# Designing a Minibinder for a Bacillaceae DUF4325 Domain-Containing Protein

Target, the DUF4325 domain-containing protein: MRAPMAQWGTALTERDLGREIRTHFLDSLSLDNTIVVDFANVEMINSSFADELFAKLIAEVGASKVRAKVKLVNTSPVIKIIINEAIFTRSKMPAK

Starting minibinder, 91 residues: SEELAEKFVEAQYEVIRIIINNLKESKEKLLKKLEEIVKRKFKDNPKIAEQIIDKFKEIFKTSKTIKEILEKIAEKFIAELEALGKLIIPN

The predicted pose of the binder on its target:
């Protein structure tokens, strides 16, 4: 599966959007597919979008599976930091 | 130590947030805000705080825009997260 993120806009800032895309990623991962997440032409994301799409994905399927199956391409360093920060922040939340 | 490494990571994320929220600020005022964050986070480790602030001063001196500063600091932080084993989604 290839996901050109710019199909949803150049600024990705909404929780509802992140949640919707996550359902597509979960469906693809359930079929044992690799996902290429392409950030070409995406200028900005925020923490809310990153949490809904990536941090909650890791919480659901585990870091090992995301590391093996989800590839980020054409990310800026700032986008990488925002994604990694969202994952870190949620990893500090009490489980259960 | 693991506690110091986690404090370092938390400081990095706070620094990035402050820069993003102050893109229209002057370089001088932004640098002062970053110095305050680092001094607070590392009040028990003043030599570490000084080393971090000196790196920021160098980046600010060699950069024309706040956007350039953000990009350089983010690049450094990605490399540091990789070295610490804290970068969760790889390239």
């Amino acid at each position: 599966m290839r996901a050109p993120m710019a199909q949803w806009g150049t600024a990705l800032t909404e929780r509802d959007l992140g949640r919707e895309i996550r359902t597509h990623f979960l469906d693809s991962l359930s079929l044992d597919n690799t996902i290429v997440v392409d950030f070409a032409n995406v200028e900005m994301i925020n923490s809310s979008f990153a949490d809904e799409l990536f941090a909650k994905l890791i919480a659901e399927v585990g870091a090992s599976k995301v590391r093996a199956k989800v590839k980020l391409v054409n990310t800026s360093p700032v986008i990488k930091i925002i994604i990694n920060e969202a994952i870190f922040t949620r990893s500090k939340m009490p489980a259960k | 130590s693991e506690e110091l490494a986690e404090k370092f990571v938390e400081a990095q994320y706070e620094v990035i947030r402050i820069i993003i929220n102050n893109l229209k600020e002057s370089k001088e005022k932004l640098l002062k805000k970053l110095e305050e964050i680092v001094k607070r986070k590392f009040k028990d480790n003043p030599k570490i705080a000084e080393q971090i602030i000196d790196k920021f001063k160098e980046i600010f001196k060699t950069s024309k825009t706040i956007k350039e500063i953000l990009e350089k600091i983010a690049e450094k932080f990605i490399a540091e997260l990789e070295a610490l084993g804290k970068l969760i989604i790889p390239n």

The site centers on a helical stretch of the target that displays nonpolar Pro77, Val78, Ile81, Ile87 and Phe88 among polar Lys80, Asn84, Glu85 and Lys92. Nearby lie the target's Val66 and Arg67, also helical, and a strand carrying Leu72. The starting binder meets this surface with helix 1, helix 4 and its C-terminal loop.

All structures and binding outcomes here come from computational prediction, not measurement. Each mutant is made from and compared with the best design so far, called the parent, which is initially the starting binder.

## 1. Ala74Trp

Problem: What happens when Ala74Trp puts a large aromatic side chain on binder helix 4?

Solution: The mutation is predicted to destabilize the complex severely and is dropped. Ala74 sits against target Pro77 and Val78, whereas the mutant cannot be placed reliably on the target. The helices probably approach too closely here to admit an indole ring.

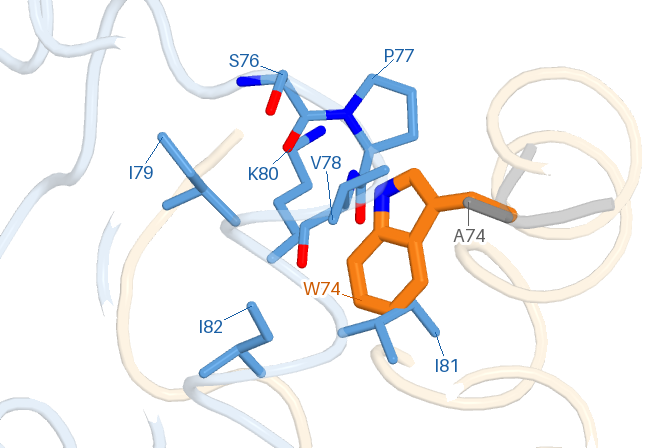
Ala74Trp laid onto the parent's pose, with the old side chain gray, the new one orange, and target residues, including Pro77, Val78 and Ile81, blue. Only one of the repeated predictions is pictured each time, with dashes for its possible hydrogen bonds; a bond that most other predictions lack is treated as absent in the text.

## 2. Ile20Val

Problem: Ile20Val shortens a side chain on binder helix 1 by one carbon. Does it matter?

Solution: Predicted binding is about the same, so Ile20 stays. Isoleucine only grazes target Val78 and Ile82, and valine makes no lasting contact, which suggests there is little packing to lose. A hydrogen bond from binder Asn91 to target Lys80 also disappears without evident cost.

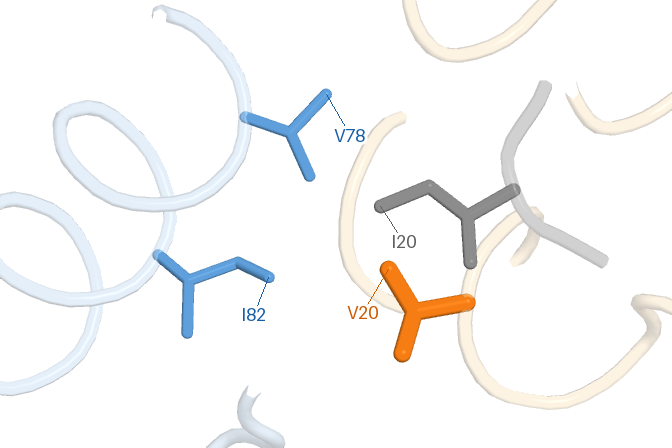
Ile20Val beside target Val78 and Ile82.

## 3. Glu75Phe

Problem: How does the binder fare when Glu75Phe trades a charge on helix 4 for a ring?

Solution: The trade is computed to be neutral and is not kept. Both side chains rest on target Pro77. Aromatic rings can stack well on proline, but this one finds no further partner, and its added hydrophobicity brings no apparent benefit.

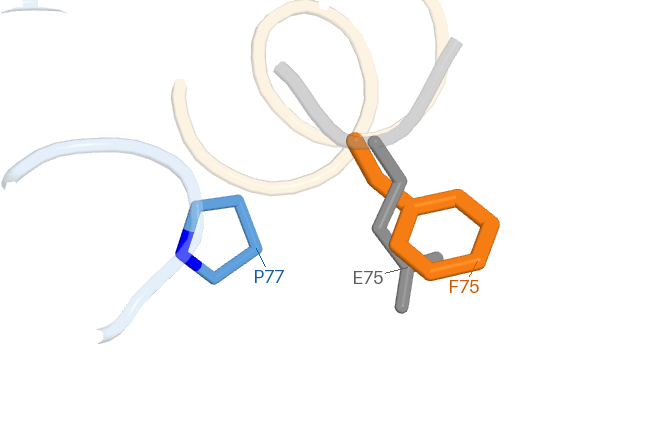
Glu75Phe next to target Pro77.

## 4. Ile78Leu

Problem: Ile78Leu moves a side-chain branch on binder helix 4. What is the effect?

Solution: This mutant is expected to bind much like the parent, which remains in place. Leucine covers target Pro77, Lys80 and Ile81 just as isoleucine does. The patch seems to accept either shape of a medium-sized aliphatic group.

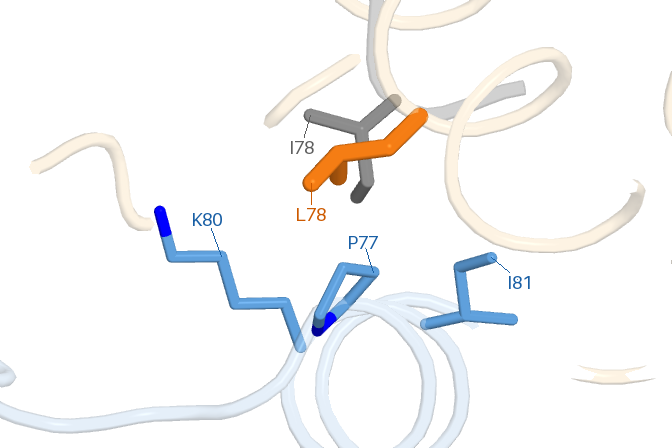
Ile78Leu with target Pro77, Lys80 and Ile81.

## 5. Glu36Lys

Problem: What follows from Glu36Lys, a charge reversal on binder helix 2?

Solution: It is expected neither to help nor to hurt, and Glu36 is retained. Neither residue engages the target consistently, probably explaining why the sign of the charge matters little. Elsewhere, binder Glu75 loses its packing against target Pro77.

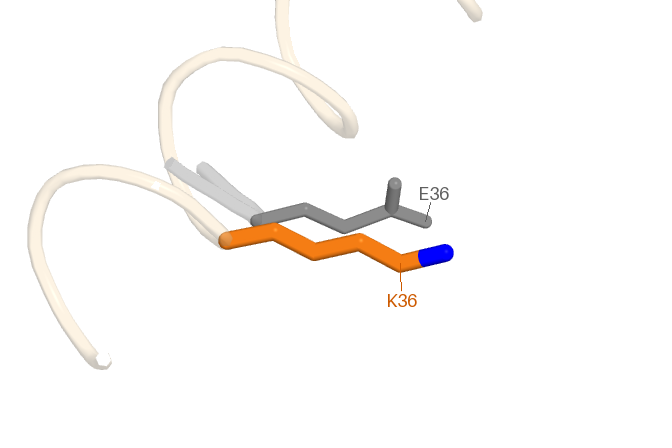
Glu36Lys, with no target residue near enough to draw.

## 6. Glu6Gly

Problem: Glu6Gly removes a side chain from binder helix 1. How does the complex respond?

Solution: Its predicted stability hardly moves, and the parent stands. Glu6 only brushes target Phe88 and Lys92, and glycine gives up those contacts, while binder Ile88 gains packing against target Phe88. Position 6 appears peripheral to the interface.

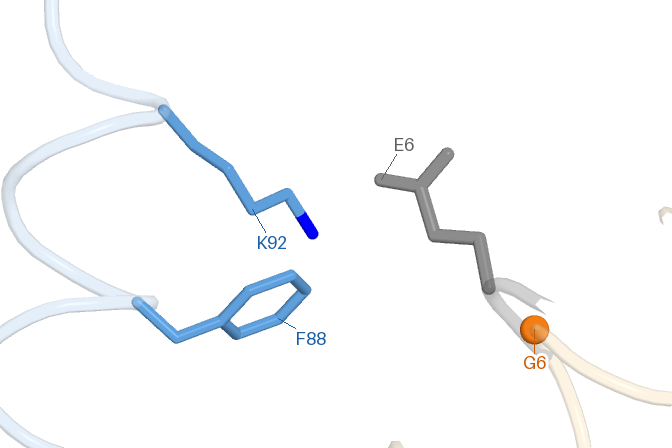
Glu6Gly near target Phe88 and Lys92.

## 7. Ile88Thr

Problem: What does Ile88Thr do by placing a smaller, polar residue in the binder's terminal loop?

Solution: Computed binding is essentially unchanged, so the mutation is set aside. Threonine preserves the backbone hydrogen bonds to target Arg67 and Asn84 and the packing against target Ile87. Backbone bonds need no particular side chain, and threonine's branched shape plausibly stands in for isoleucine's.

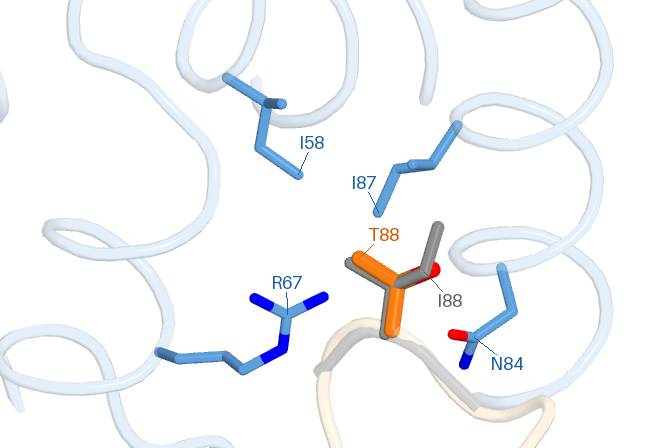
Ile88Thr among target Ile58, Arg67, Asn84 and Ile87.

## 8. Glu6Asp and Ile78Pro

Problem: What results from combining Glu6Asp on binder helix 1 with Ile78Pro on helix 4?

Solution: The pair is predicted to weaken binding greatly, and neither mutation is kept. In the parent, Glu6 skims target Phe88 and Lys92, and Ile78 lies against target Pro77, Lys80 and Ile81. The mutant has no dependable binding arrangement. Proline lacks the amide hydrogen that a helix needs, so distortion of helix 4 is plausible, especially as position 6 tolerates glycine. Neither mutation is tested alone, however, so the cause remains open.

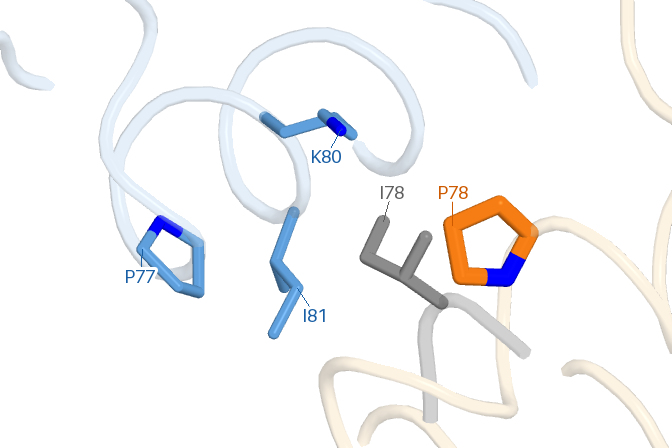
Ile78Pro with target Pro77, Lys80 and Ile81.

## 9. Ala74Thr

Problem: Ala74Thr adds a methyl and a hydroxyl group on binder helix 4. How does this mutant compare?

Solution: It is expected to be a weaker binder, and alanine stays. Threonine keeps alanine's contacts with target Pro77 and Val78 and also reaches target Ile81, but touching more need not mean fitting better. Together with the tryptophan result, this suggests a tight space that penalizes bulk. A hydroxyl may also suit these nonpolar neighbors poorly.

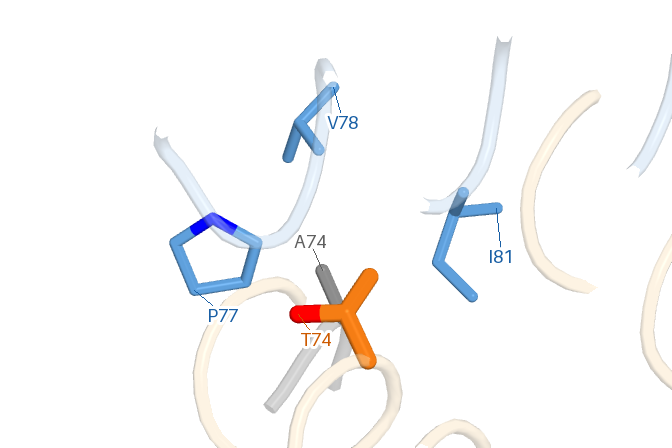
Ala74Thr facing target Pro77, Val78 and Ile81.

## 10. Ile16Phe

Problem: What comes of Ile16Phe, which enlarges a hydrophobic residue on binder helix 1?

Solution: No clear change in binding is predicted, and the parent is retained. Isoleucine contacts target Ile81, while phenylalanine spreads to target Val78 and Ile82 as well. There is apparently room for a ring, though the contacts do not explain why wider coverage earns nothing.

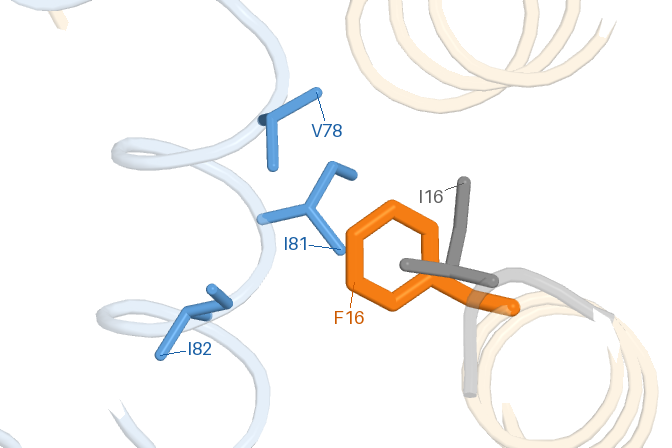
Ile16Phe alongside target Val78, Ile81 and Ile82.

## 11. Ile89Phe

Problem: Ile89Phe introduces a ring into the binder's terminal loop. What is the outcome?

Solution: The mutant is computed to be on a par with the parent and is not carried forward. Phenylalanine keeps isoleucine's contacts with target Val66, Leu72 and Ile87 and adds target Ile83, so this hydrophobic pocket seems accommodating. Binder Asn91 loses its hydrogen bond to target Lys80.

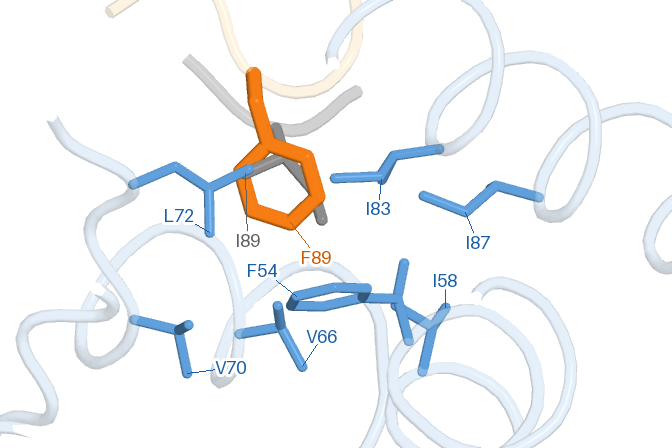
Ile89Phe amid target residues including Val66, Leu72, Ile83 and Ile87.

## 12. Leu81Ile

Problem: What happens when Leu81Ile exchanges one isomer for another on binder helix 4?

Solution: The mutation is predicted to strengthen binding, and this mutant becomes the parent. Either side chain makes only glancing contact with the target's own Ile81. The gains appear elsewhere: binder Arg17 hydrogen-bonds to target Thr89, and binder Glu71 settles against target Val78. The new branching may subtly adjust how the binder's helices sit on the site.

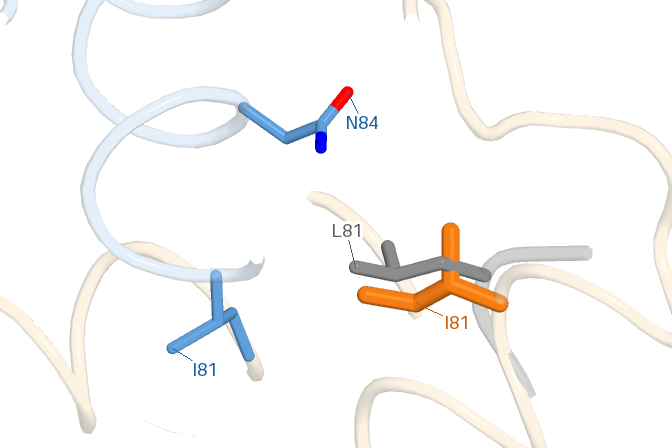
Binder mutation Leu81Ile near target Ile81 and Asn84.

## 13. Phe77Asn

Problem: Phe77Asn replaces a ring on binder helix 4 with a small amide. How does the design fare?

Solution: The change is computed to be highly unfavorable and is discarded. Phe77 leans on target Ile81, whereas asparagine has no persistent target contact. New packing between binder Val9 and target Phe88 does not compensate. The ring may also support the binder's hydrophobic core, a role that a polar amide would fill poorly.

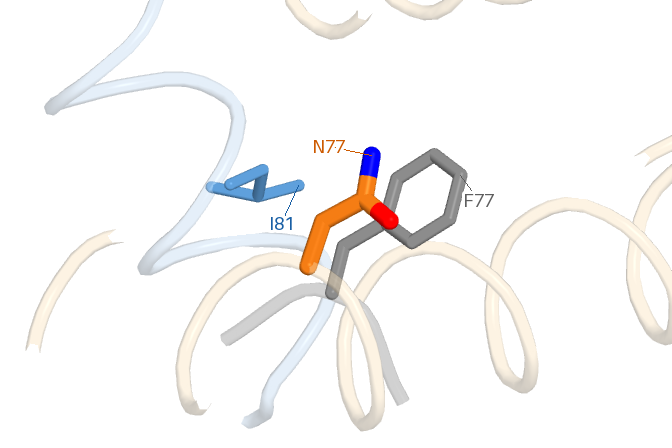
Phe77Asn beside target Ile81.

## 14. Ile81Tyr and Ile88Asp

Problem: What is the joint effect of Ile81Tyr on binder helix 4 and Ile88Asp in the terminal loop?

Solution: Together they are expected to hurt badly, so the parent stands. Tyr81, like the isoleucine it replaces, scarcely meets target Ile81. Asp88 retains the backbone hydrogen bonds to target Arg67 and Asn84 and the packing against target Ile87.

The surroundings shift, however. Binder Arg17, Glu71 and Leu87 lose their respective contacts with target Thr89, Val78 and Asn84. Binder Glu6 and Val9 now meet target Phe88, and binder Glu82 forms a salt bridge with target Lys80. Tyrosine's bulk, aspartate's charge or both could be responsible.

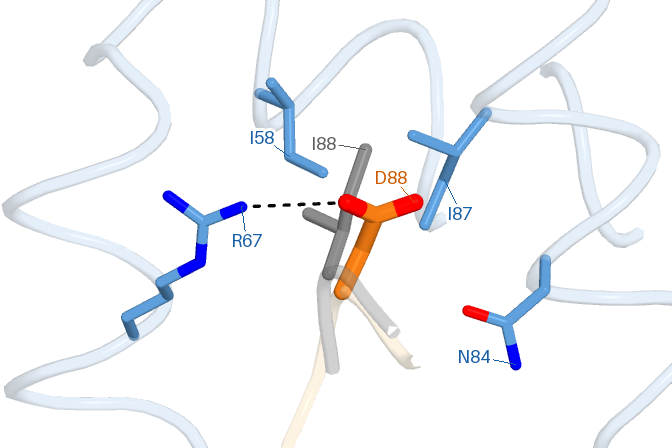
Ile88Asp among target Ile58, Arg67, Asn84 and Ile87.

## 15. Ile89Leu and Pro90Ser

Problem: Ile89Leu and Pro90Ser alter neighbors in the binder's terminal loop. What follows?

Solution: The pair is predicted to stabilize the complex, and both join Leu81Ile in the new parent. Leu89 keeps isoleucine's packing against target Val66, Leu72 and Ile87 and its backbone hydrogen bond to target Asn84, while also reaching target Phe54, Val70 and Ile83. At binder position 90, a backbone hydrogen bond to target Lys80 gives way to a backbone-to-backbone bond with target Leu72.

Unlike proline, serine has an amide hydrogen and readily extends alongside a strand. Better pocket filling and strand pairing are both plausible, but their contributions cannot be separated.

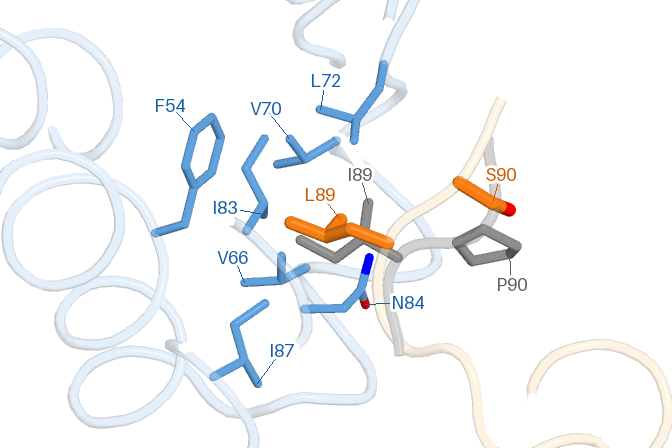
Ile89Leu and Pro90Ser with target residues including Phe54, Val66, Leu72 and Ile87.

## 16. Leu87Pro

Problem: What does Leu87Pro do by constraining the backbone of the binder's terminal loop?

Solution: The mutant is expected to be a stronger binder and becomes the parent. Leu87 makes a backbone hydrogen bond to target Arg67 and rests on target Asn84, while proline merely grazes Arg67. Binder Ile88 now packs against target Asn84, giving up its backbone bond to that residue and its contact with target Ile87. Binder Phe77 also loses its contact with target Ile81, hinting that the Phe77Asn penalty involves more than that contact.

Meanwhile, binder Asn91 gains a backbone-to-backbone hydrogen bond with target Leu72. Proline may steer the loop into a shape suited to pairing with the strand, outweighing the losses.

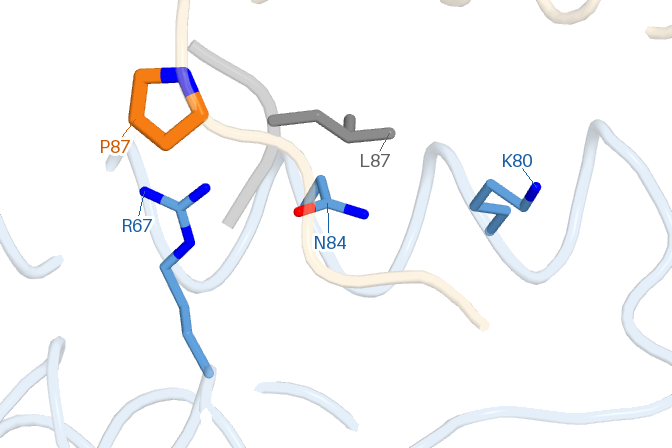
Leu87Pro near target Arg67, Lys80 and Asn84.

## What this target wants from a binder

The best design overall is mutant 16, which carries Leu81Ile, Leu87Pro, Ile89Leu and Pro90Ser and is predicted to bind far more strongly than the starting binder.

Final sequence: SEELAEKFVEAQYEVIRIIINNLKESKEKLLKKLEEIVKRKFKDNPKIAEQIIDKFKEIFKTSKTIKEILEKIAEKFIAEIEALGKPILSN

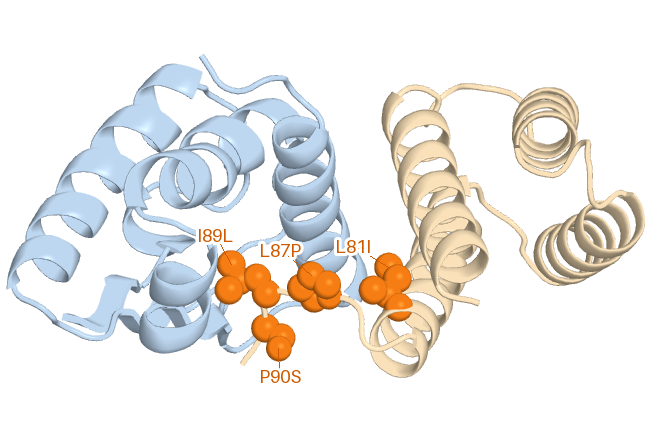
The whole final complex, with the target pale blue, the binder pale orange, and side chains that differ from the start as orange spheres.

The predictions favor a largely hydrophobic face over the target helix, edged with polar contacts. On binder helix 1, aromatic Tyr13 spans target Ile81, Asn84, Glu85 and Phe88. Binder Val9 and Glu10 meet target Phe88, nonpolar residues at binder positions 16 and 20 cover target Ile81 and Ile82, and the binder's positively charged Arg17 pairs with target Glu85 and hydrogen-bonds to Thr89.

On binder helix 4, Leu70 and Glu71 lie against target Val78. Here the predictions favor small alanine at position 74 and isoleucine or leucine at 78, both facing target Pro77 and Ile81, with phenylalanine at binder position 77 and isoleucine at 81 as likely supports. In the binder's loop, they favor proline at 87 and the combination of leucine at 89, in the hydrophobic pocket, with serine at 90. The backbones of binder residues 90 and 91 then pair with target Leu72.

The predictions disfavor added bulk at binder position 74, asparagine at 77, and the combinations Glu6Asp with Ile78Pro and Ile81Tyr with Ile88Asp. Rings at binder positions 16, 75 and 89 bring no computed gain, suggesting that close fit and backbone geometry count for more here than added hydrophobic surface.